# Nanobody edits against an AbiEii/AbiGii family toxin

The target was a bacterial nucleotidyl transferase of the AbiEii/AbiGii toxin family.

Target sequence: MFNSQVHTIILTRLLVDLYKDPYLQSALGFKGGTAAFIFYNLPRFSVDLDFDLLNPAKKELVFERVKSVLEKFGTLTEAVEKRYTLFFLLSYEKGQRNIKVEISKRSNLAEYELKGYLGISMLVMKQDFMAASKLSRQN

Starting nanobody, numbered sequentially along the chain: EVQLQASGGGLVQAGGSLRLSCAASRSISTFLAMGWYRQAPGKQRELVASIFFEGYTNYPDSVKGRFAISRDNAENTVYLQMNSLKPEDTAVYYCNTALLGKQEFWGQGTQVTVSS

Modelled complex:
Amino acid sequence: MFNSQVHTIILTRLLVDLYKDPYLQSALGFKGGTAAFIFYNLPRFSVDLDFDLLNPAKKELVFERVKSVLEKFGTLTEAVEKRYTLFFLLSYEKGQRNIKVEISKRSNLAEYELKGYLGISMLVMKQDFMAASKLSRQN
Amino acid sequence: EVQLQASGGGLVQAGGSLRLSCAASRSISTFLAMGWYRQAPGKQRELVASIFFEGYTNYPDSVKGRFAISRDNAENTVYLQMNSLKPEDTAVYYCNTALLGKQEFWGQGTQVTVSS
């Protein structure tokens, strides 16, 4: 049976461990529902981590470093480069919902700002860009 | 809302020890994480220790092996044991907490001064 408290704990530990790596800290822009929930108080059930790849030249090492962090938490059932994303699917506990981590390779005009959370600095997509993107998708 | 009270700071000679306490106004068994931070004059606030709900701890290299964070759910208190103190550890020390998926709450600081 899905346990949303455990899922949120694992998501958050993952987020912290990803951003503890200085290479990833400068390469990943945090976005999506989890970022909106944590930093902008949007009421959402958050089950995934979504990022932008901020420098295309860093793609290969970002993939390997993200893979290495995720493997500390369980088994990766997928870890692949897709056309527009670096895609990971993590099974942290049998019988629980897997965690999806997606890193978009698409260029965009979004802006990010440095925010602190749990002692780690993160580049987080500015709220205006998240709100506009969300409304566009819901159409 | 969470209220946090940090205490236990003071003046200590280099090489000495101190134990800081952070008492919470409500049960800490529901917190995602609790942490200790420090800020010296003119510097940014920095993490010195954190502890997650399940007991996972995290320390920066500058204090690893010297500082230890622990929690006591029955007393709603988180502790920071600081050993082998150095003058560079002089700062105001703050505790904080995060509820599941929410922004952090901060306590008032306690001054730690380490003399040579």
């Amino acid at each position: 049976m899905f346990n949303s408290q455990v899922h949120t704990i694992i998501l958050t530990r993952l987020l912290v461990d990803l951003y503890k790596d200085p290479y990833l800290q400068s390469a990943l822009g945090f976005k999506g529902g989890t970022a909106a929930f944590i930093f902008y108080n949007l009421p959402r059930f958050s089950v995934d981590l979504d990022f932008d790849l901020l420098n295309p030249a860093k793609k290969e090492l970002v993939f390997e470093r993200v893979k290495s962090v995720l493997e500390k938490f369980g088994t990766l059932t997928e870890a692949v480069e897709k056309r527009y994303t670096l895609f990971f699917l993590l099974s942290y506990e049998k019988g629980q919902r897997n965690i999806k981590v997606e890193i978009s390779k698409r260029s965009n005009l979004a802006e990010y700002e440095l925010k602190g959370y749990l002692g780690i600095s993160m580049l987080v997509m500015k709220q205006d860009f998240m709100a506009a993107s969300k409304l566009s998708r819901q159409n | 809302e969470v209220q946090l009270q940090a205490s236990g700071g003071g003046l200590v000679q280099a090489g000495g020890s101190l134990r800081l306490s952070c008492a919470a106004s409500r049960s800490i068994s529901t917190f995602l994480a609790m942490g200790w931070y420090r800020q010296a004059p003119g510097k940014q606030r920095e993490l010195v220790a954190s502890i997650f709900f399940e007991g996972y701890t995290n320390y920066p290299d500058s204090v690893k092996g010297r500082f230890a964070i622990s929690r006591d759910n029955a007393e709603n208190t988180v502790y920071l044991q600081m050993n082998s103190l150095k003058p560079e550890d002089t700062a105001v020390y703050y505790c904080n907490t995060a509820l599941l998926g929410k922004q952090e709450f901060w306590g008032q600081g306690t001054q730690v001064t380490v003399s040579s």

All structures and binding outcomes below are computational predictions, and none was measured in an experiment.

## 1. Positions 32 and 52

Isoleucine in place of Leu32 in the binder's CDR1, with valine in place of Phe52 in CDR2, was predicted to be harmful. Leu32 had rested against the target's helical Ile9 and Thr12, and Phe52 against its Arg13, Val16 and Leu118. The variant could not be placed reliably, and either edit may have been responsible.

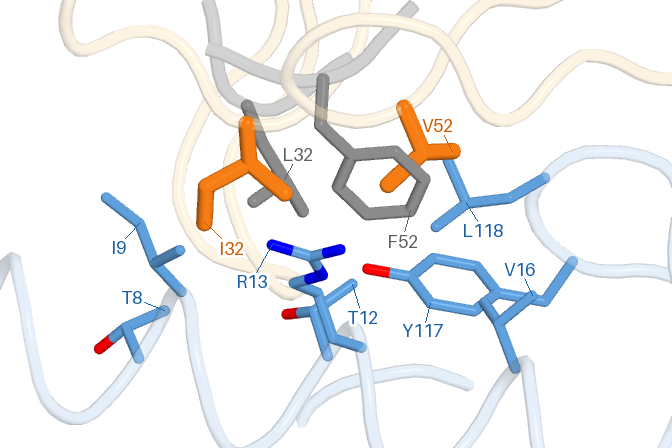
Ile32 and Val52 near target Ile9, Thr12, Arg13 and Leu118, with old side chains gray, new ones orange and target residues blue. Only one of the repeated predictions is pictured each time, with dashes for its possible hydrogen bonds; the text counts only contacts that most of the models share.

## 2. Positions 98 and 102

With leucine in place of Ala98 and isoleucine in place of Lys102, both in CDR3, predicted affinity fell. Ala98 had only grazed target Tyr117 and Leu118, while the backbone of Lys102 had hydrogen-bonded to Tyr117. No dependable model emerged to separate the edits.

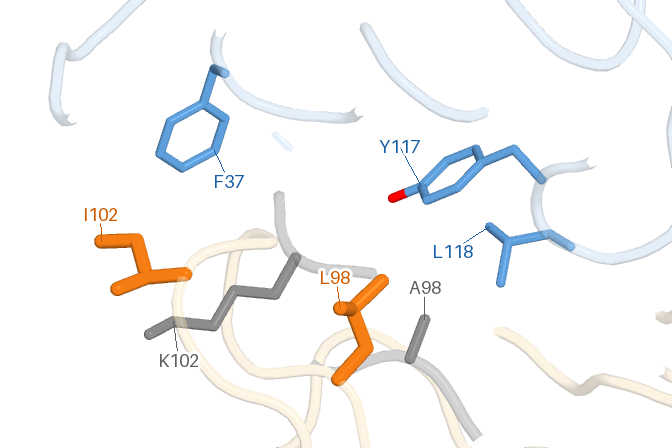
Leu98 and Ile102 with target Phe37, Tyr117 and Leu118.

## 3. Position 102

Asparagine in place of Lys102 was predicted to be harmless. The residue traded its backbone bond to target Tyr117 for contact with target Ile38, and binder Glu104 lost its hold on Tyr117 and Leu118. The starting design remained the incumbent.

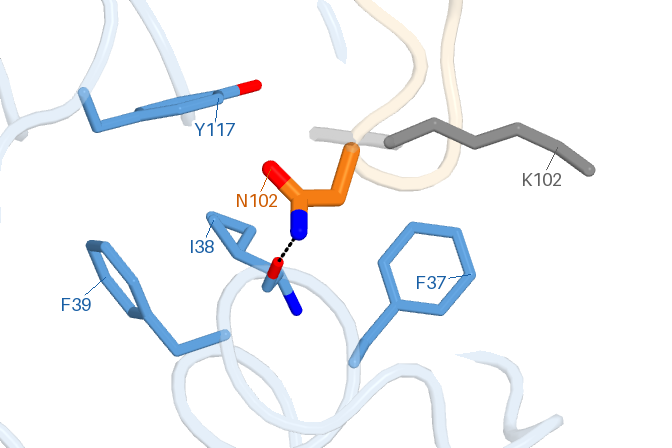
Asn102 with target Phe37, Ile38 and Tyr117.

## 4. Position 52

Leucine in place of Phe52 lowered predicted affinity. The complex became uncertain, perhaps because the smaller side chain covered target Arg13, Val16 and Leu118 less fully than the ring had.

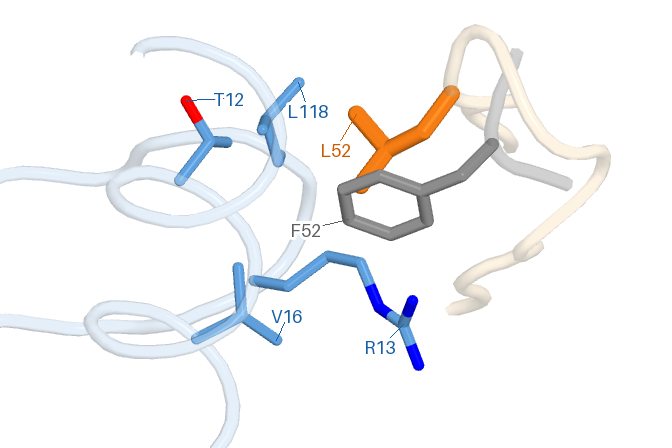
Leu52 with target Arg13, Val16 and Leu118.

## 5. Position 104

Leucine in place of Glu104, in CDR3, was predicted to be harmful. The glutamate had touched target Tyr117 and Leu118 and hydrogen-bonded to the latter's backbone, and leucine gave no reliable model. Those contacts had disappeared harmlessly in trial 3, so their loss alone does not explain the result.

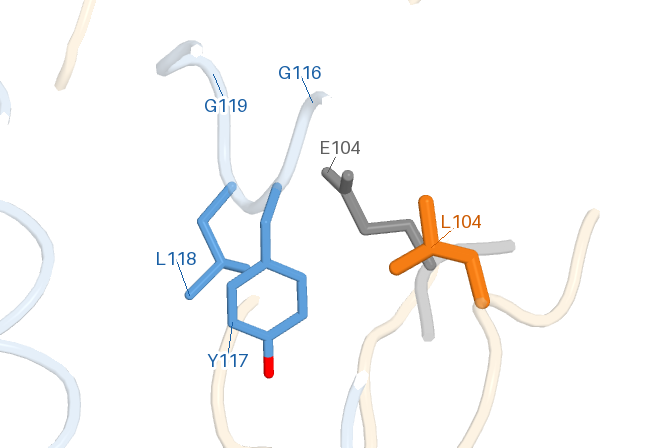
Leu104 with target Tyr117, Leu118 and Gly119.

## 6. Positions 101 and 102

Predicted affinity rose with methionine in place of Gly101 and asparagine in place of Lys102, and this variant became the incumbent. Glycine had scarcely reached the target, whereas Met101 nestled against its helical Thr8, Leu11, Thr12, Phe37 and Ile38 and made a backbone hydrogen bond to Tyr117. Asn102 touched target Phe37 and Ile38 and bonded to Asn41. Because asparagine alone had been neutral, the gain probably depended on methionine filling this largely nonpolar site.

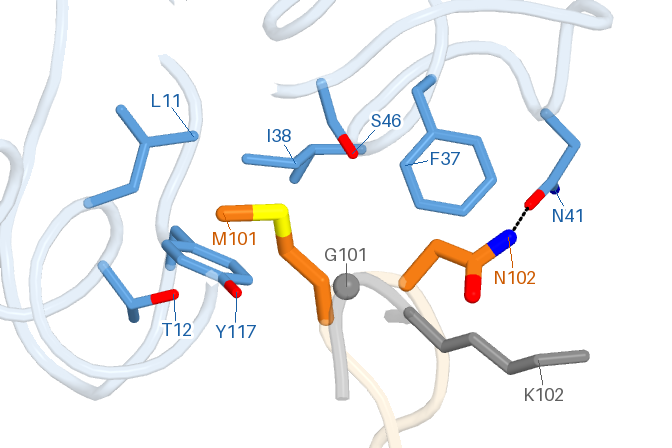
Met101 and Asn102 with target Leu11, Thr12, Phe37, Ile38 and Asn41.

## 7. Position 52

Aspartate in place of Phe52 was predicted to be very harmful. The ring had lain on target Thr12, Arg13 and Leu118, and the variant had no dependable placement. Although arginine was nearby, a short carboxylate was probably a poor substitute for a broad nonpolar face.

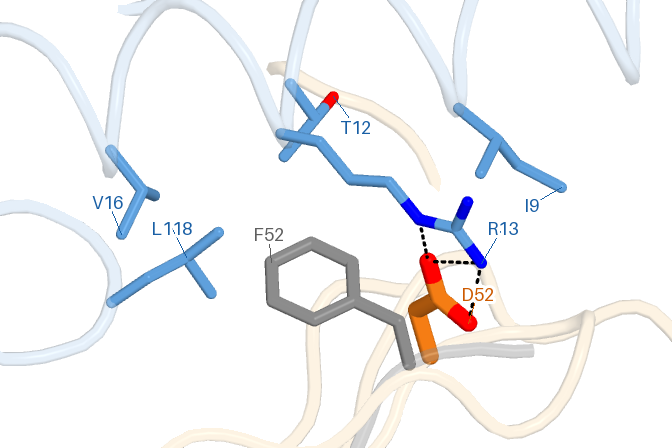
Asp52 with target Thr12, Arg13 and Leu118.

## 8. Positions 52 and 98

Leucine in place of Phe52, with valine in place of Ala98, left predicted affinity about level, and the incumbent stood. Leu52 kept target Thr12 and Arg13 but lost Leu118, which Val98 now contacted. Valine may have offset a loss at position 52, though the background had also changed since trial 4.

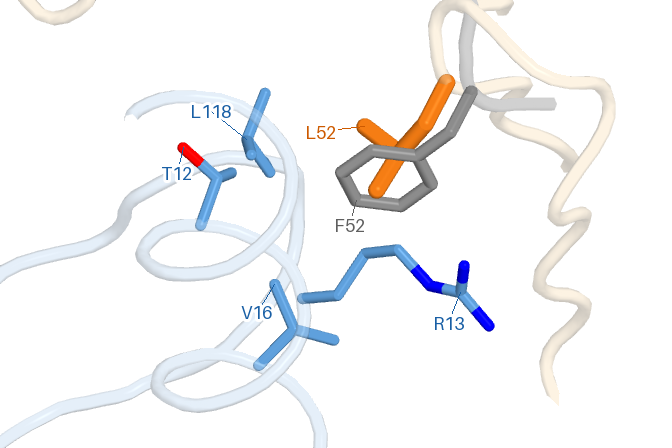
Leu52 with target Thr12, Arg13 and Leu118.

## 9. Positions 32 and 53

Predicted affinity fell sharply with proline in place of Leu32 and arginine in place of Phe53 in CDR2. Both original residues had touched target Ile9, and Leu32 also Thr12. Proline may have distorted CDR1, or a charge may have suited Ile9 poorly, but the model was too uncertain to tell.

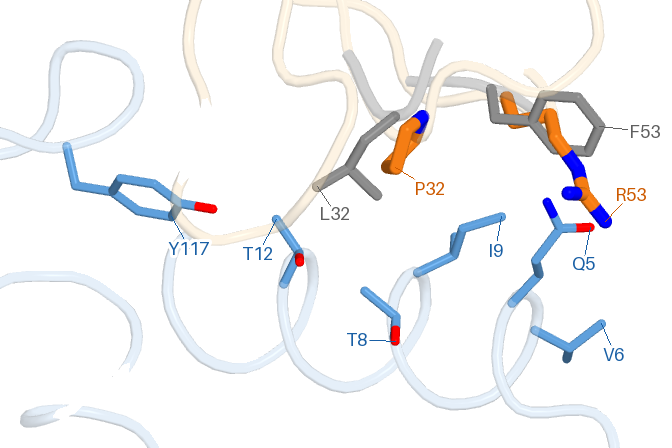
Pro32 and Arg53 with target Gln5, Ile9 and Thr12.

## 10. Positions 32 and 102

Phenylalanine in place of Leu32, with serine in place of Asn102, was predicted to be strongly harmful. The ring may have crowded target Ile9 and Thr12, while serine may have been too short to keep asparagine's contacts with target Phe37, Ile38 and Asn41. No trustworthy complex was available to test either idea.

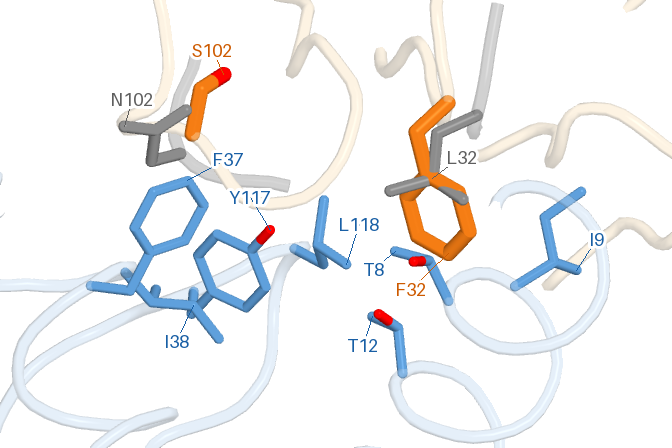
Phe32 and Ser102 with target Ile9, Thr12, Phe37 and Ile38.

## 11. Position 98

Leucine in place of Ala98 was predicted to be helpful and was carried forward. Alanine had only brushed target Leu118, but leucine lay against both Tyr117 and Leu118, probably burying more nonpolar surface. The loss in trial 2 therefore more likely reflected Ile102 or the earlier background.

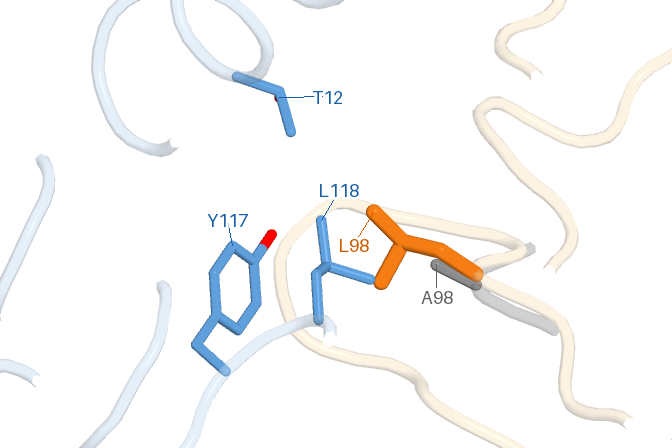
Leu98 with target Thr12, Tyr117 and Leu118.

## 12. Positions 52 and 56

Serine in place of Phe52 and histidine in place of Tyr56, both in CDR2, caused a large fall in predicted affinity. Both rings had leaned on target Arg13, and Tyr56 had hydrogen-bonded to target Asp17. Smaller side chains plausibly left this helix poorly covered, but the placement was unreliable and neither edit was tested alone.

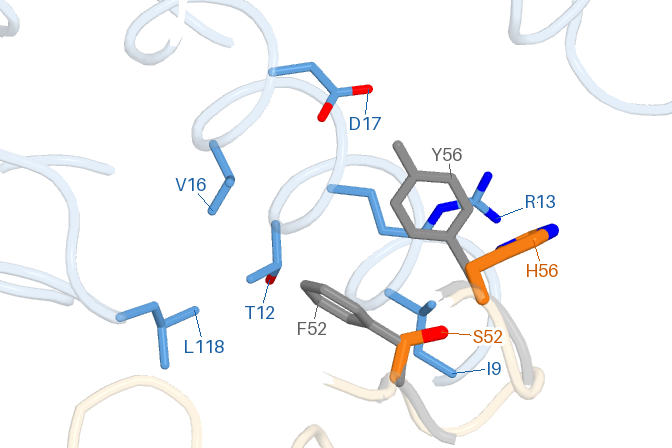
Ser52 and His56, laid onto the earlier design's pose, with target Thr12, Arg13 and Asp17.

## 13. Position 101

Glycine in place of Met101, a reversion, was predicted to be harmful. Contacts with target Thr8, Thr12 and Ile38 vanished along with the backbone bond to Tyr117, leaving only a faint touch on target Phe37. This isolated methionine's contribution and supported the reading of trial 6.

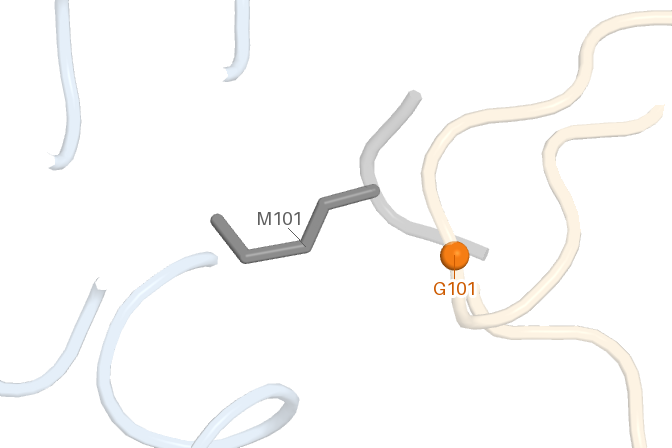
Gly101 with the old binder laid onto the new pose and no target residue close enough to be drawn.

## 14. Position 52

With arginine in place of Phe52, predicted affinity fell. The binder shifted, and the residue left target Thr12 and Arg13 for Val16, Leu118 and Ile120, bonding to the Leu118 backbone. Binder Glu54 gained a salt bridge to target Lys20, but Arg52 also sat near that positive charge, and framework Tyr37 lost contacts with target Leu118 and Gly119. Repulsion and displacement probably outweighed the gains.

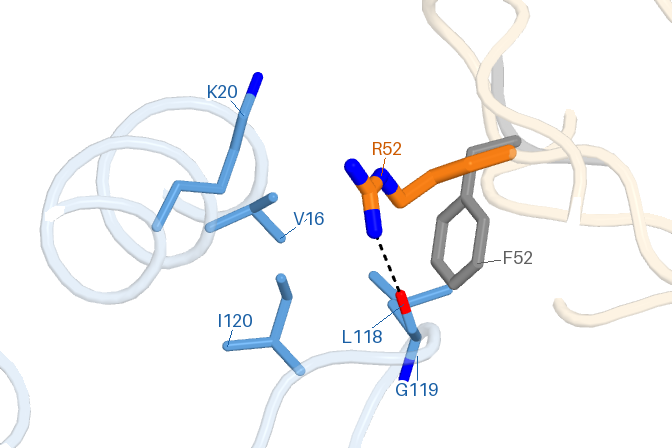
Arg52 with target Val16, Lys20, Leu118 and Ile120, the old binder laid onto the new pose.

## 15. Position 53

Leucine in place of Phe53 raised predicted affinity, giving a new incumbent. It kept the contact with target Ile9 and added Gln5, although binder Tyr37 lost its hydrogen bond to the target's Gly119 backbone. A branched aliphatic side chain may have fitted this helical surface better than a flat ring.

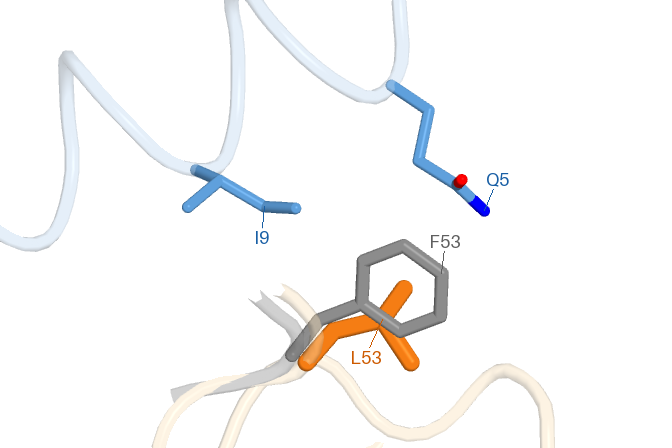
Leu53 with target Gln5 and Ile9.

## 16. Position 98

Arginine in place of Leu98 was predicted to be harmless but was not adopted. It still lay against target Tyr117 and Leu118, presumably through its aliphatic stem. Binder Tyr37 lost contact with target Leu118 and Gly119, while binder Phe52 and Leu47, respectively, took up those residues.

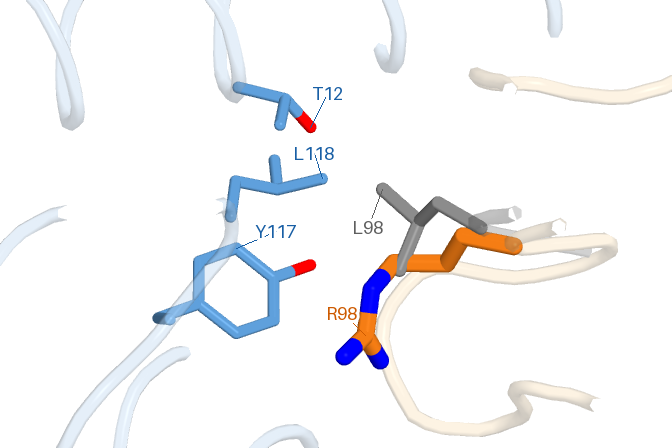
Arg98 with target Thr12, Tyr117 and Leu118.

## 17. Position 58

Aspartate in place of Asn58, in CDR2, was predicted to be helpful and was kept. Asparagine had hardly met target Lys20, whereas aspartate formed a salt bridge with it. That attraction apparently outweighed repulsion from the target's nearby Asp17.

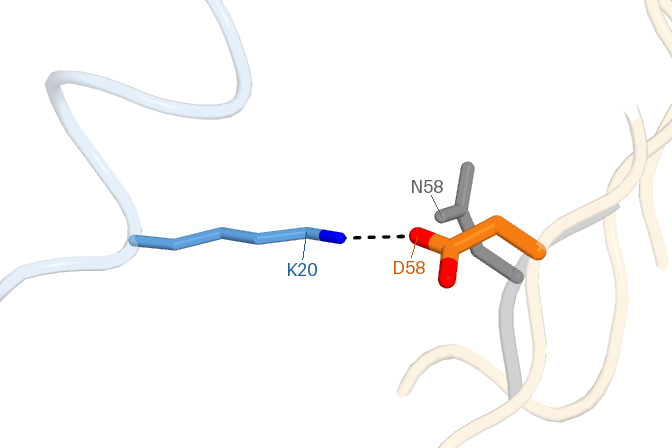
Asp58 with target Lys20.

## Final design and target preferences

The best design came from trial 17 and carried Leu53, Asp58, Leu98, Met101 and Asn102. Its predicted affinity was far above that of the start, and its interface was modelled with confidence.

Final sequence: EVQLQASGGGLVQAGGSLRLSCAASRSISTFLAMGWYRQAPGKQRELVASIFLEGYTDYPDSVKGRFAISRDNAENTVYLQMNSLKPEDTAVYYCNTLLLMNQEFWGQGTQVTVSS

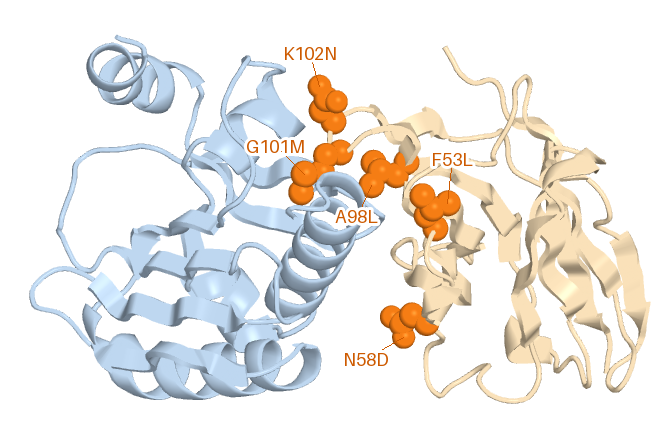
The final complex, with the target pale blue, the binder pale orange and side chains that differ from the start as orange spheres.

The predictions favored a largely nonpolar interface. In CDR3, they preferred methionine to glycine at position 101, among the target's helical Thr8, Leu11, Thr12, Phe37 and Ile38. Position 98 needed enough length to reach target Tyr117 and Leu118, which leucine and arginine both supplied. Asn102 bonded to target Asn41, though it was neutral when introduced alone.

In CDR2, the predictions favored phenylalanine at position 52 against target Thr12 and Arg13, leucine at 53 against Gln5 and Ile9, and aspartate at 58 opposite Lys20. Binder Tyr37 and Glu104 both hydrogen-bonded to the target's Leu118 backbone in the final model.

The predictions argued against either charge at position 52, where even leucine held level only alongside Val98, and against leucine at 104. Replacing binder Leu32 or Tyr56 also accompanied predicted losses, but always with a second edit, so their individual importance remained unresolved.